# Tuning a minibinder against a DUF5615 protein

The starting design was a helical minibinder of 81 residues, set against a DUF5615 domain-containing protein from the Terrabacteria group.

Target sequence: MKRLLLDECVDWRLKRFFSPKYSVRAVHEMGWQGVRNGELLQLAAHSFDVLITVDKRLPEQHDVSQHSLSVVVIRAHNNRLATLALAVPHIEAKLEDLQQGEVLYVKLDENN

Starting binder sequence: NEEKLLKEFREKALNLIHKEEEVSKEDLIKVAVIIENGTPKEIPKQLKKFKGEKMKKFLKKLKNLFEKFLGKDSEFSFLNQ

The predicted pose of the binder on its target:
């Protein structure tokens, strides 16, 4: 059972599109709004297995391999809920093989 | 103005999608795409393509919301039955 955290800039309604076998929470549910990426990684590693973000800078500026969680970066032409929801099946296909400290990039086609 | 009303419709429609439990996730994603990318003229036309009683029940909720913000549209007549 993977515990997933949705970063602040990910529309929290995205949780509805994940399989019920995952525990999905959003940053605002944890009271972590405005927490910087380095501190977020530290806080999230305590209670979560995967951080889902749209911020490509997070793994560029922080060494995710130093943490007990993994990071999924969604790369899309916009961050609208419907656009991000198209990424969910692609994320789920990789979740069970995703290892601690790993960064997974999920890039969506430009034509959506 | 009309752009503000469309934005309000979209936000409330996405909340309805989030709360919907009887329609498949795959179909809800397709509905969400239509809502966020479609114009007011396109949205009713594109929603017409869905089948099934549970989906039509949900689409009636969307129709009511659409009419509140964007006005009545005869393309929703497929939900009359």
């Amino acid at each position: 059972m993977k515990r997933l955290l949705l970063d602040e800039c990910v529309d929290w309604r995205l949780k509805r599109f994940f399989s019920p076998k995952y525990s999905v929470r959003a940053v605002h549910e944890m009271g972590w709004q405005g927490v910087r990426n380095g501190e977020l990684l530290q806080l999230a590693a305590h209670s979560f297995d995967v951080l889902i973000t749209v911020d490509k800078r997070l793994p560029e500026q922080h060494d995710v391999s130093q943490h007990s969680l993994s990071v999924v970066v969604i790369r899309a032409h916009n961050n609208r809920l419907a656009t991000l929801a198209l990424a969910v099946p692609h994320i789920e296909a990789k979740l069970e093989d995703l290892q601690q400290g790993e960064v997974l990039y999920v890039k969506l086609d430009e034509n959506n | 103005n009309e752009e503000k009303l469309l934005k309000e419709f979209r936000e409330k429609a996405l909340n309805l999608i989030h709360k919907e439990e009887e329609v498949s996730k795959e179909d809800l994603i397709k509905v969400a795409v239509i809502i966020e990318n479609g114009t007011p003229k396109e949205i009713p036309k594109q929603l017409k393509k869905f089948k099934g009683e549970k989906m039509k029940k949900f689409l009636k909720k969307l129709k009511n919301l659409f009419e509140k913000f964007l006005g009545k549209d005869s393309e929703f007549s497929f939900l009359n039955q």

All structures and rankings here are computed predictions about the interface, and none was checked by experiment.

Two binder helices faced the target. Helix 1 and the loop after it lay along the target's helical stretch from Trp12 to Phe17, where aromatic and positively charged side chains mingle. Helix 2 ran from the target's Arg16 and Phe17 across a second helical patch, made of Leu81, Ala82, Ala85 and Leu86, and reached Arg80 in the adjoining target loop. Each variant was made from the running best, initially the starting design, and compared with it.

## The nonpolar contacts and the target's Arg13

The first variant, L14V, shortened a leucine in binder helix 1 that rested against the target's Arg13 and Leu81. It ranked far lower than the starting design, and no reliable bound arrangement emerged. Valine is still hydrophobic, but it has less reach and branches close to the backbone, which suits a helix less well. Either property could have contributed.

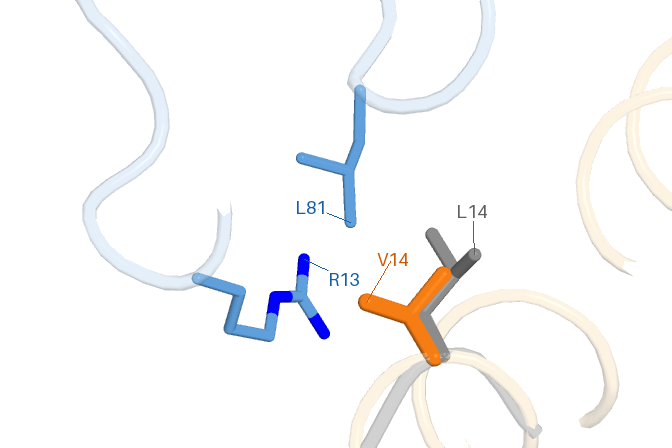
L14V is overlaid on the earlier design's pose near target Arg13 and Leu81, with the old side chain gray, the new one orange and target residues blue. Here and below, any dashes link polar atoms that lie close in one sampled model; the text counts only contacts that most of the models share.

Next door, N15D replaced a binder asparagine that hydrogen-bonded to the target's Arg13. The ranking was essentially unchanged, so the starting design stayed. Asp15 formed a salt bridge with the same arginine. Charged groups are costly to draw away from water, which may be why the ion pair offered no advantage over the neutral bond.

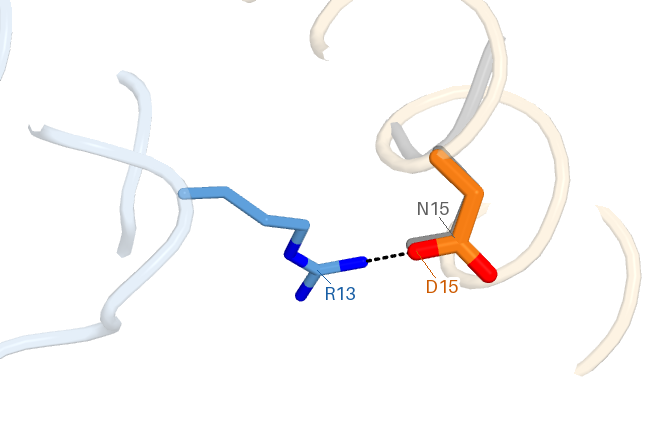
N15D is shown beside target Arg13.

In binder helix 2, I29Q altered an isoleucine nestled among the target's Phe17, Ala85 and Leu86. By the score, this variant was far inferior, and it could not be placed on the target with confidence. A polar amide probably sat poorly among nonpolar side chains that could not satisfy its need for hydrogen bonds.

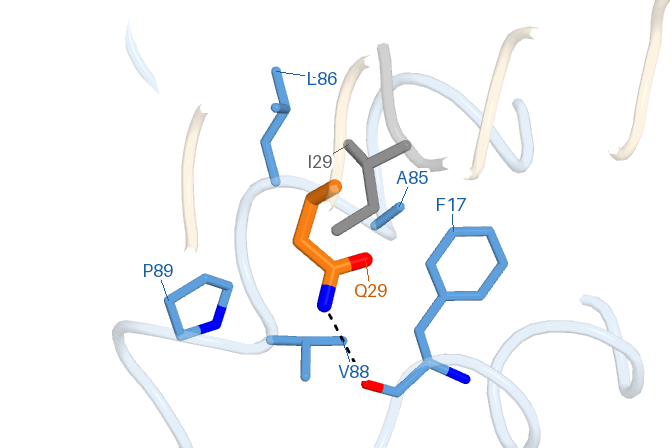
I29Q is shown with target Phe17, Ala85, Leu86, Val88 and Pro89.

## Around the target's Trp12 to Phe17 helix

H18Y enlarged the ring of a residue in binder helix 1 that touched the target's Trp12, Arg13 and Lys15. The variant ranked higher and became the running best. Tyr18 kept those neighbors and also reached the target's Arg16. Its broader aromatic surface plausibly made a better partner for the tryptophan and for the long carbon stems of the basic side chains.

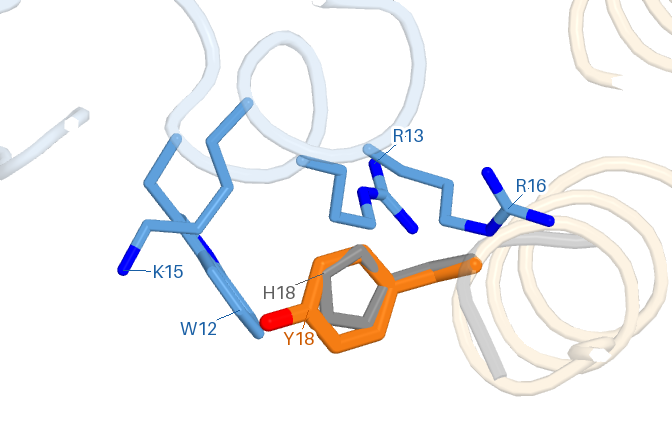
H18Y appears among target Trp12, Arg13, Lys15 and Arg16.

With Tyr18 in place, E11Q and I29L were introduced together. The binder's Glu11, in helix 1, formed a salt bridge with target Arg13, while its Ile29 lay against target Phe17, Ala85 and Leu86. The pair ranked far lower and gave no trustworthy model of the complex. Removing the charge might have been responsible, as might moving the branch point of the hydrophobic side chain. The two effects could not be separated.

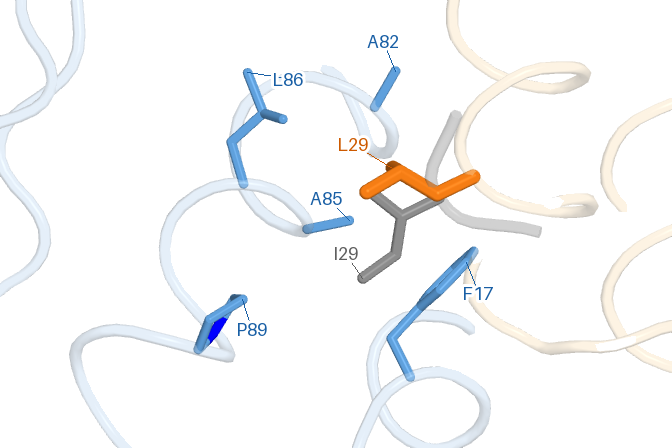
I29L is shown with target Phe17, Ala82, Ala85, Leu86 and Pro89.

E20I changed the loop following binder helix 1, where Glu20 used its backbone to hydrogen-bond with the target's Arg16. The result was far inferior to the running best. Ile20 made the same backbone bond, so the contacts did not explain the drop. Perhaps a negative charge was useful near this basic stretch of the target, or the loop accommodated a branched hydrophobic residue badly.

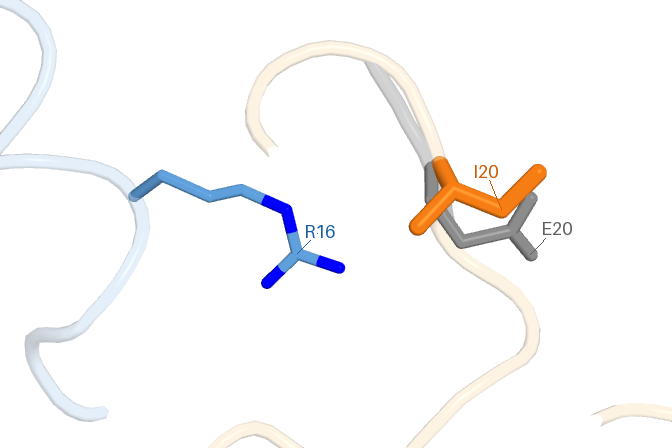
E20I is shown next to target Arg16.

Y18D put aspartate in place of the binder tyrosine lying across target Trp12, Arg13, Lys15 and Arg16. This variant fell far down the ranking, and its position on the target became uncertain. An acid might seem a natural partner for basic neighbors, but the site apparently depended on a broad packing surface that a short carboxylate could not supply.

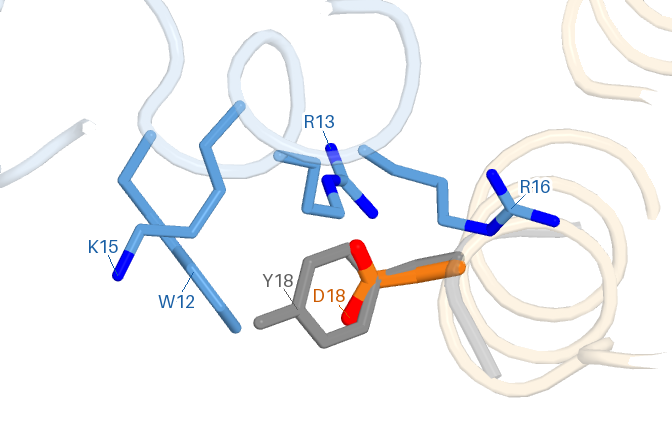
Y18D is overlaid on the earlier design's pose, with target Trp12, Arg13, Lys15 and Arg16.

E11D trimmed one methylene from the binder glutamate paired with target Arg13. It ranked about level with the running best and was not retained. Asp11 preserved the salt bridge, and its backbone also hydrogen-bonded to that arginine. The target's long, flexible side chain could presumably meet an acid of either length.

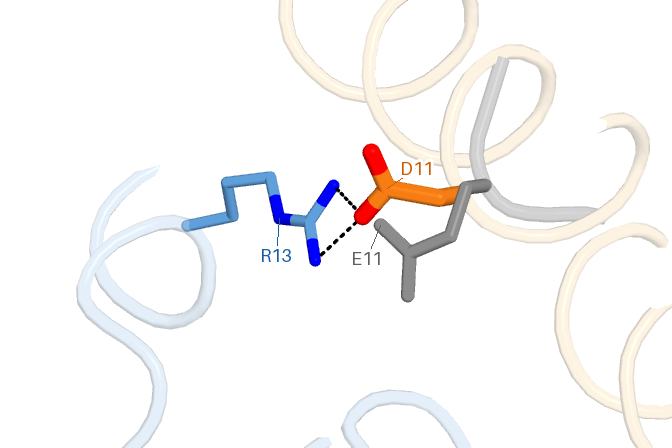
E11D is shown with target Arg13.

## The periphery and the target's Phe17 patch

K12R in binder helix 1 came with K60S in binder helix 4. Neither lysine had a lasting contact with the target. The score hardly distinguished this variant from the running best, which stayed as it was. Arg12 and Ser60 likewise found no steady partner on the target, suggesting that these changes were too peripheral to matter much.

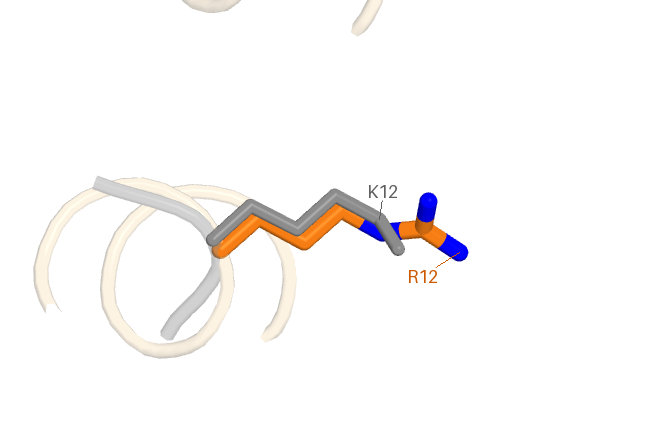
K12R is shown with no target residue near enough to be drawn.

Another variant combined Y18Q with K25D. The binder's Tyr18 covered target Trp12, Arg13, Lys15 and Arg16, while its Lys25, in helix 2, leaned on target Phe17 and formed a salt bridge with target Glu92. The combination ranked far lower, with no dependable docking arrangement. Glutamine removed the aromatic ring, and aspartate put a short acid where a long base had met a target acid. Either change, or both, could have caused the decline.

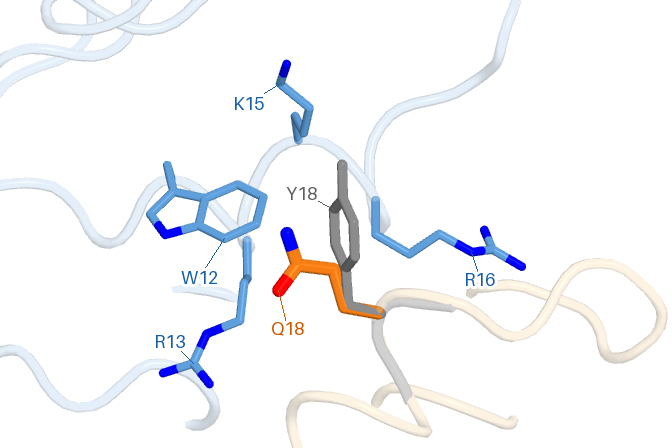
Y18Q is superimposed on the earlier design's pose beside target Trp12, Arg13, Lys15 and Arg16.

S24T and A32I changed, respectively, a binder loop serine with no stable target contact and a helix 2 alanine that touched target Ala82. This variant was far superior by the score, and both mutations joined Tyr18 in the running best.

Thr24 still had no steady partner, whereas Ile32 spanned the target's Phe17, Leu81 and Ala82. Elsewhere, binder Lys25 gained a hydrogen bond to the backbone of target Phe18, and binder Glu36 moved its packing from target Ala82 to Leu81. The binder's Ile17 and Tyr18 lost touch with target Phe17 and Lys15, respectively. Filling a hydrophobic space between the two target helices is a likely explanation for the gain, although A32I was never tested without S24T.

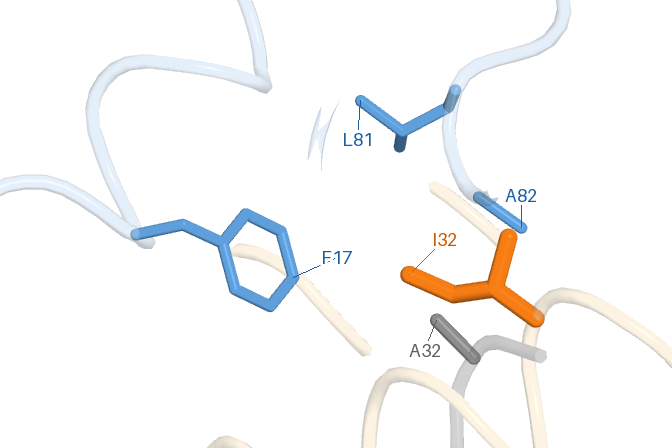
A32I is shown with target Phe17, Leu81 and Ala82.

L14S and L28W then replaced two binder leucines. Leu14 rested on target Arg13, and Leu28, in helix 2, only grazed target Arg16 and Phe17. The variant ranked far below the running best and yielded no convincing complex. Serine may have removed useful packing, in keeping with the earlier valine result, but the bulky tryptophan could also have crowded the interface.

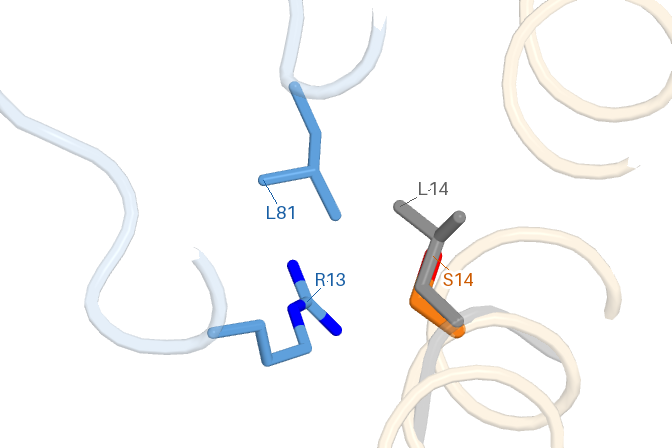
L14S is overlaid on the earlier design's pose near target Arg13 and Leu81.

## The interface edges and the target's Arg80 to Ala82

V33G removed the side chain of a valine in binder helix 2 that only brushed target Ala82. It ranked higher and was carried forward. Gly33 remained in marginal contact with that alanine. Meanwhile, binder Ile29 gained contact with target Ala82, the backbone of binder Tyr18 hydrogen-bonded to target Arg16, and binder Lys25 lost its bond to target Phe18. Glycine usually destabilizes a helix, but here the reduced bulk may have let neighboring residues settle more favorably.

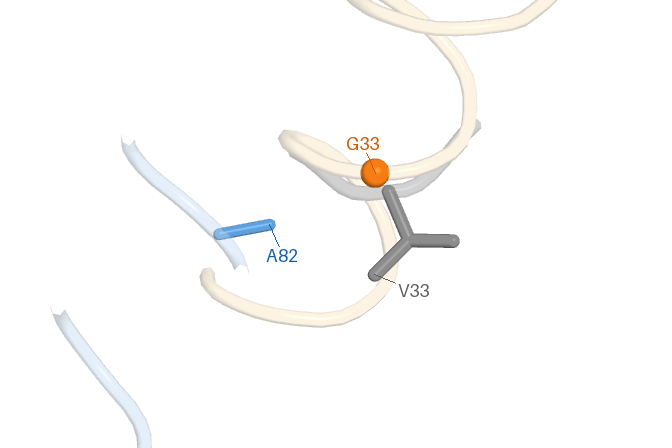
V33G is shown beside target Ala82.

N15Q and E20Q placed glutamine at two binder positions. Asn15 had hydrogen-bonded to target Arg13, and the backbone of Glu20 to target Arg16. The pair was inferior by the score and was dropped. Gln15 lay against target Trp12 instead of bonding to the arginine, while Gln20 kept the backbone bond. The cost could have come from the lost hydrogen bond at position 15 or the lost charge at position 20.

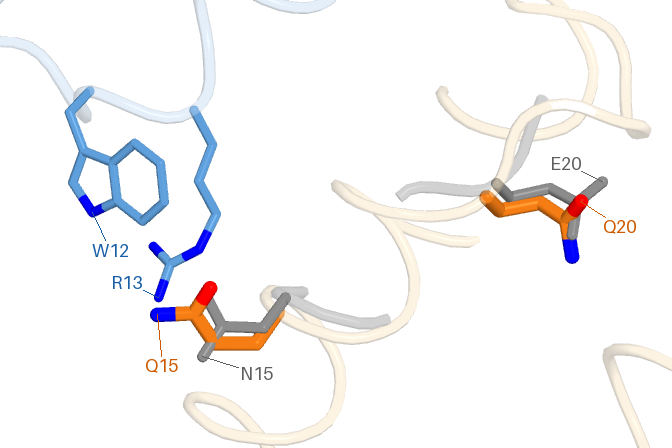
N15Q and E20Q are shown with target Trp12 and Arg13.

E36L replaced a glutamate in binder helix 2 that lay against target Arg80 and Leu81 and hydrogen-bonded to the backbone of target Leu81 and Ala82. The variant ranked far lower, and its placement was unreliable. Those backbone groups sit at the start of a target helix, where exposed NH groups tend to favor a negatively charged acceptor. Glutamate probably capped that helix, which a leucine side chain cannot do.

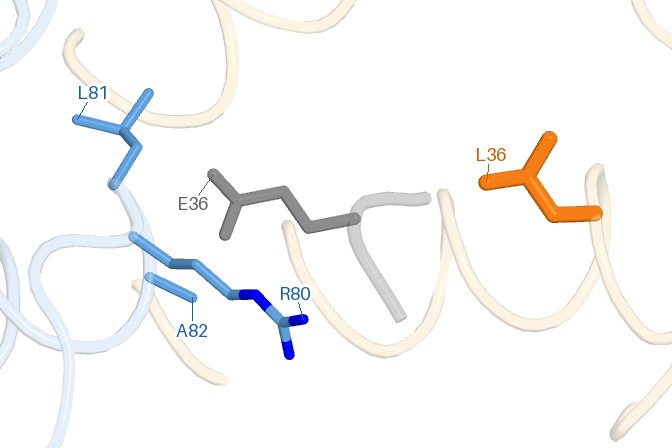
E36L is laid onto the earlier design's pose with target Arg80, Leu81 and Ala82.

E36R exchanged the same backbone-binding glutamate for a long, positively charged residue. By the score it was far inferior to the running best, and no credible bound pose was found. Arginine donates hydrogen bonds where the target backbone seemed to need an acceptor, and it may also have been repelled by target Arg80.

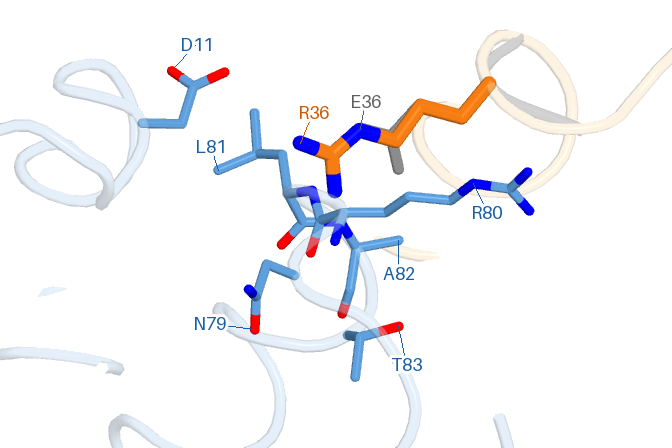
E36R is overlaid on the earlier design's pose among target Asp11, Asn79, Arg80, Leu81, Ala82 and Thr83.

E36N substituted a short, neutral amide for the carboxylate that bonded to target Leu81 and Ala82. It ranked far lower. Asn36 merely skimmed target Ala82, and the binder shifted. Its Leu14, Ile17 and Ile29 picked up contacts with target Leu81, Phe17 and Pro89, respectively, while its Glu11, Leu14 and Asn15 lost their interactions with target Arg13. An ability to accept hydrogen bonds was apparently insufficient without glutamate's reach, its charge, or both.

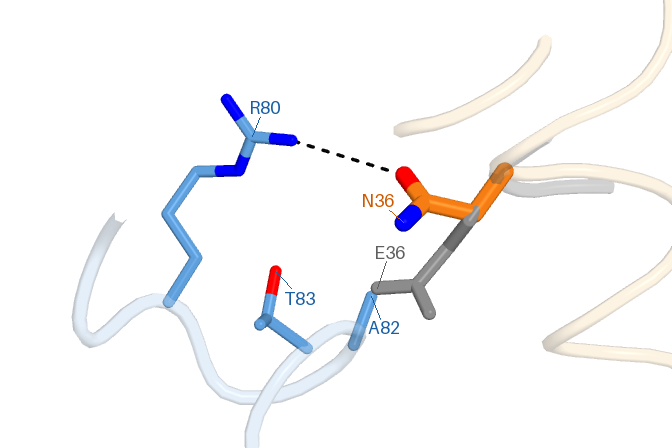
E36N is shown with the old binder laid onto the new pose, near target Arg80, Ala82 and Thr83.

I32S and N37K both changed binder helix 2. Ile32 bridged target Phe17, Leu81 and Ala82, while Asn37 touched and hydrogen-bonded to target Arg80. The variant proved far inferior by the score. Ser32 contacted only target Ala82. Lys37 still lay against target Arg80 but hydrogen-bonded to the backbone of target Asn112 instead, and binder Tyr18 lost its backbone bond to target Arg16. Reopening the hydrophobic space would fit the earlier result with Ile32, though a positive charge beside the target's arginine may also have hurt.

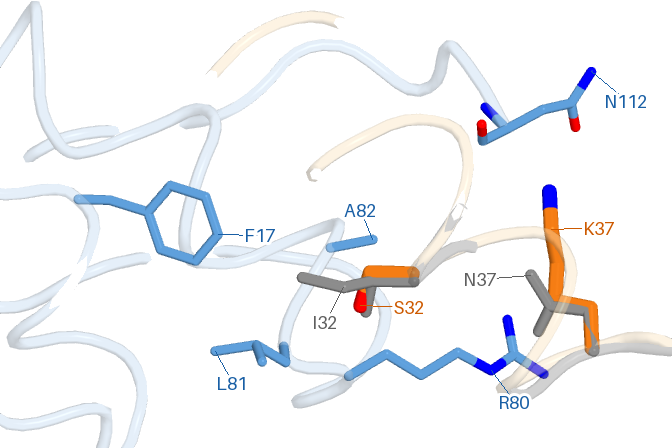
I32S and N37K are shown with target Phe17, Arg80, Leu81, Ala82 and Asn112.

## The interface as a whole

The best design overall carried H18Y, S24T, A32I and V33G. It ranked far higher than the starting design, and its interface was predicted with confidence.

Final binder sequence: NEEKLLKEFREKALNLIYKEEEVTKEDLIKVIGIIENGTPKEIPKQLKKFKGEKMKKFLKKLKNLFEKFLGKDSEFSFLNQ

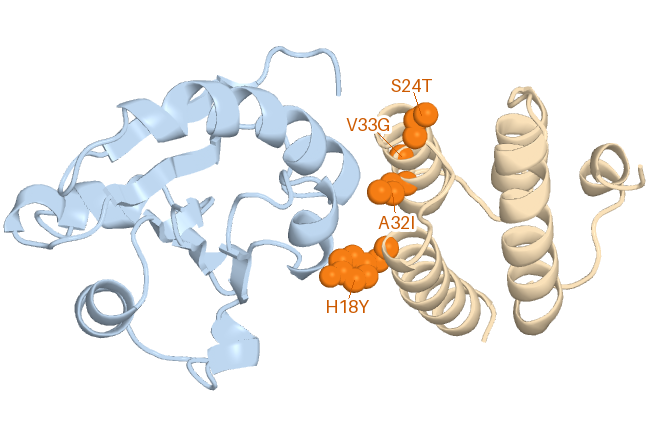
The final complex is shown with the target pale blue, the binder pale orange and the side chains that differ from the start as orange spheres.

Along the target's Trp12 to Arg16 stretch, the predictions favor an aromatic residue at binder position 18, with tyrosine ahead of histidine, and a leucine at 14. Target Arg13 is suited by either acid at binder position 11 and by asparagine or aspartate at 15. Glutamate is the preferred residue among those tried at 20, for reasons the contacts leave unclear.

On binder helix 2, the predictions favor isoleucines at 29 and 32 to cover the nonpolar surface formed by target Phe17, Leu81, Ala82, Ala85 and Leu86, with glycine rather than valine beside them at 33. They strongly favor glutamate at 36, bonding to the backbone at the start of the target helix. Binder Lys25 and Asn37 add contacts with target Phe17 and Arg80, though neither was tested alone.

For good predicted binding, the changes to avoid are shortening binder Leu14, removing the ring at 18, putting polar side chains on the hydrophobic patch, and replacing Glu36 with a residue that cannot reach and accept hydrogen bonds from the target backbone.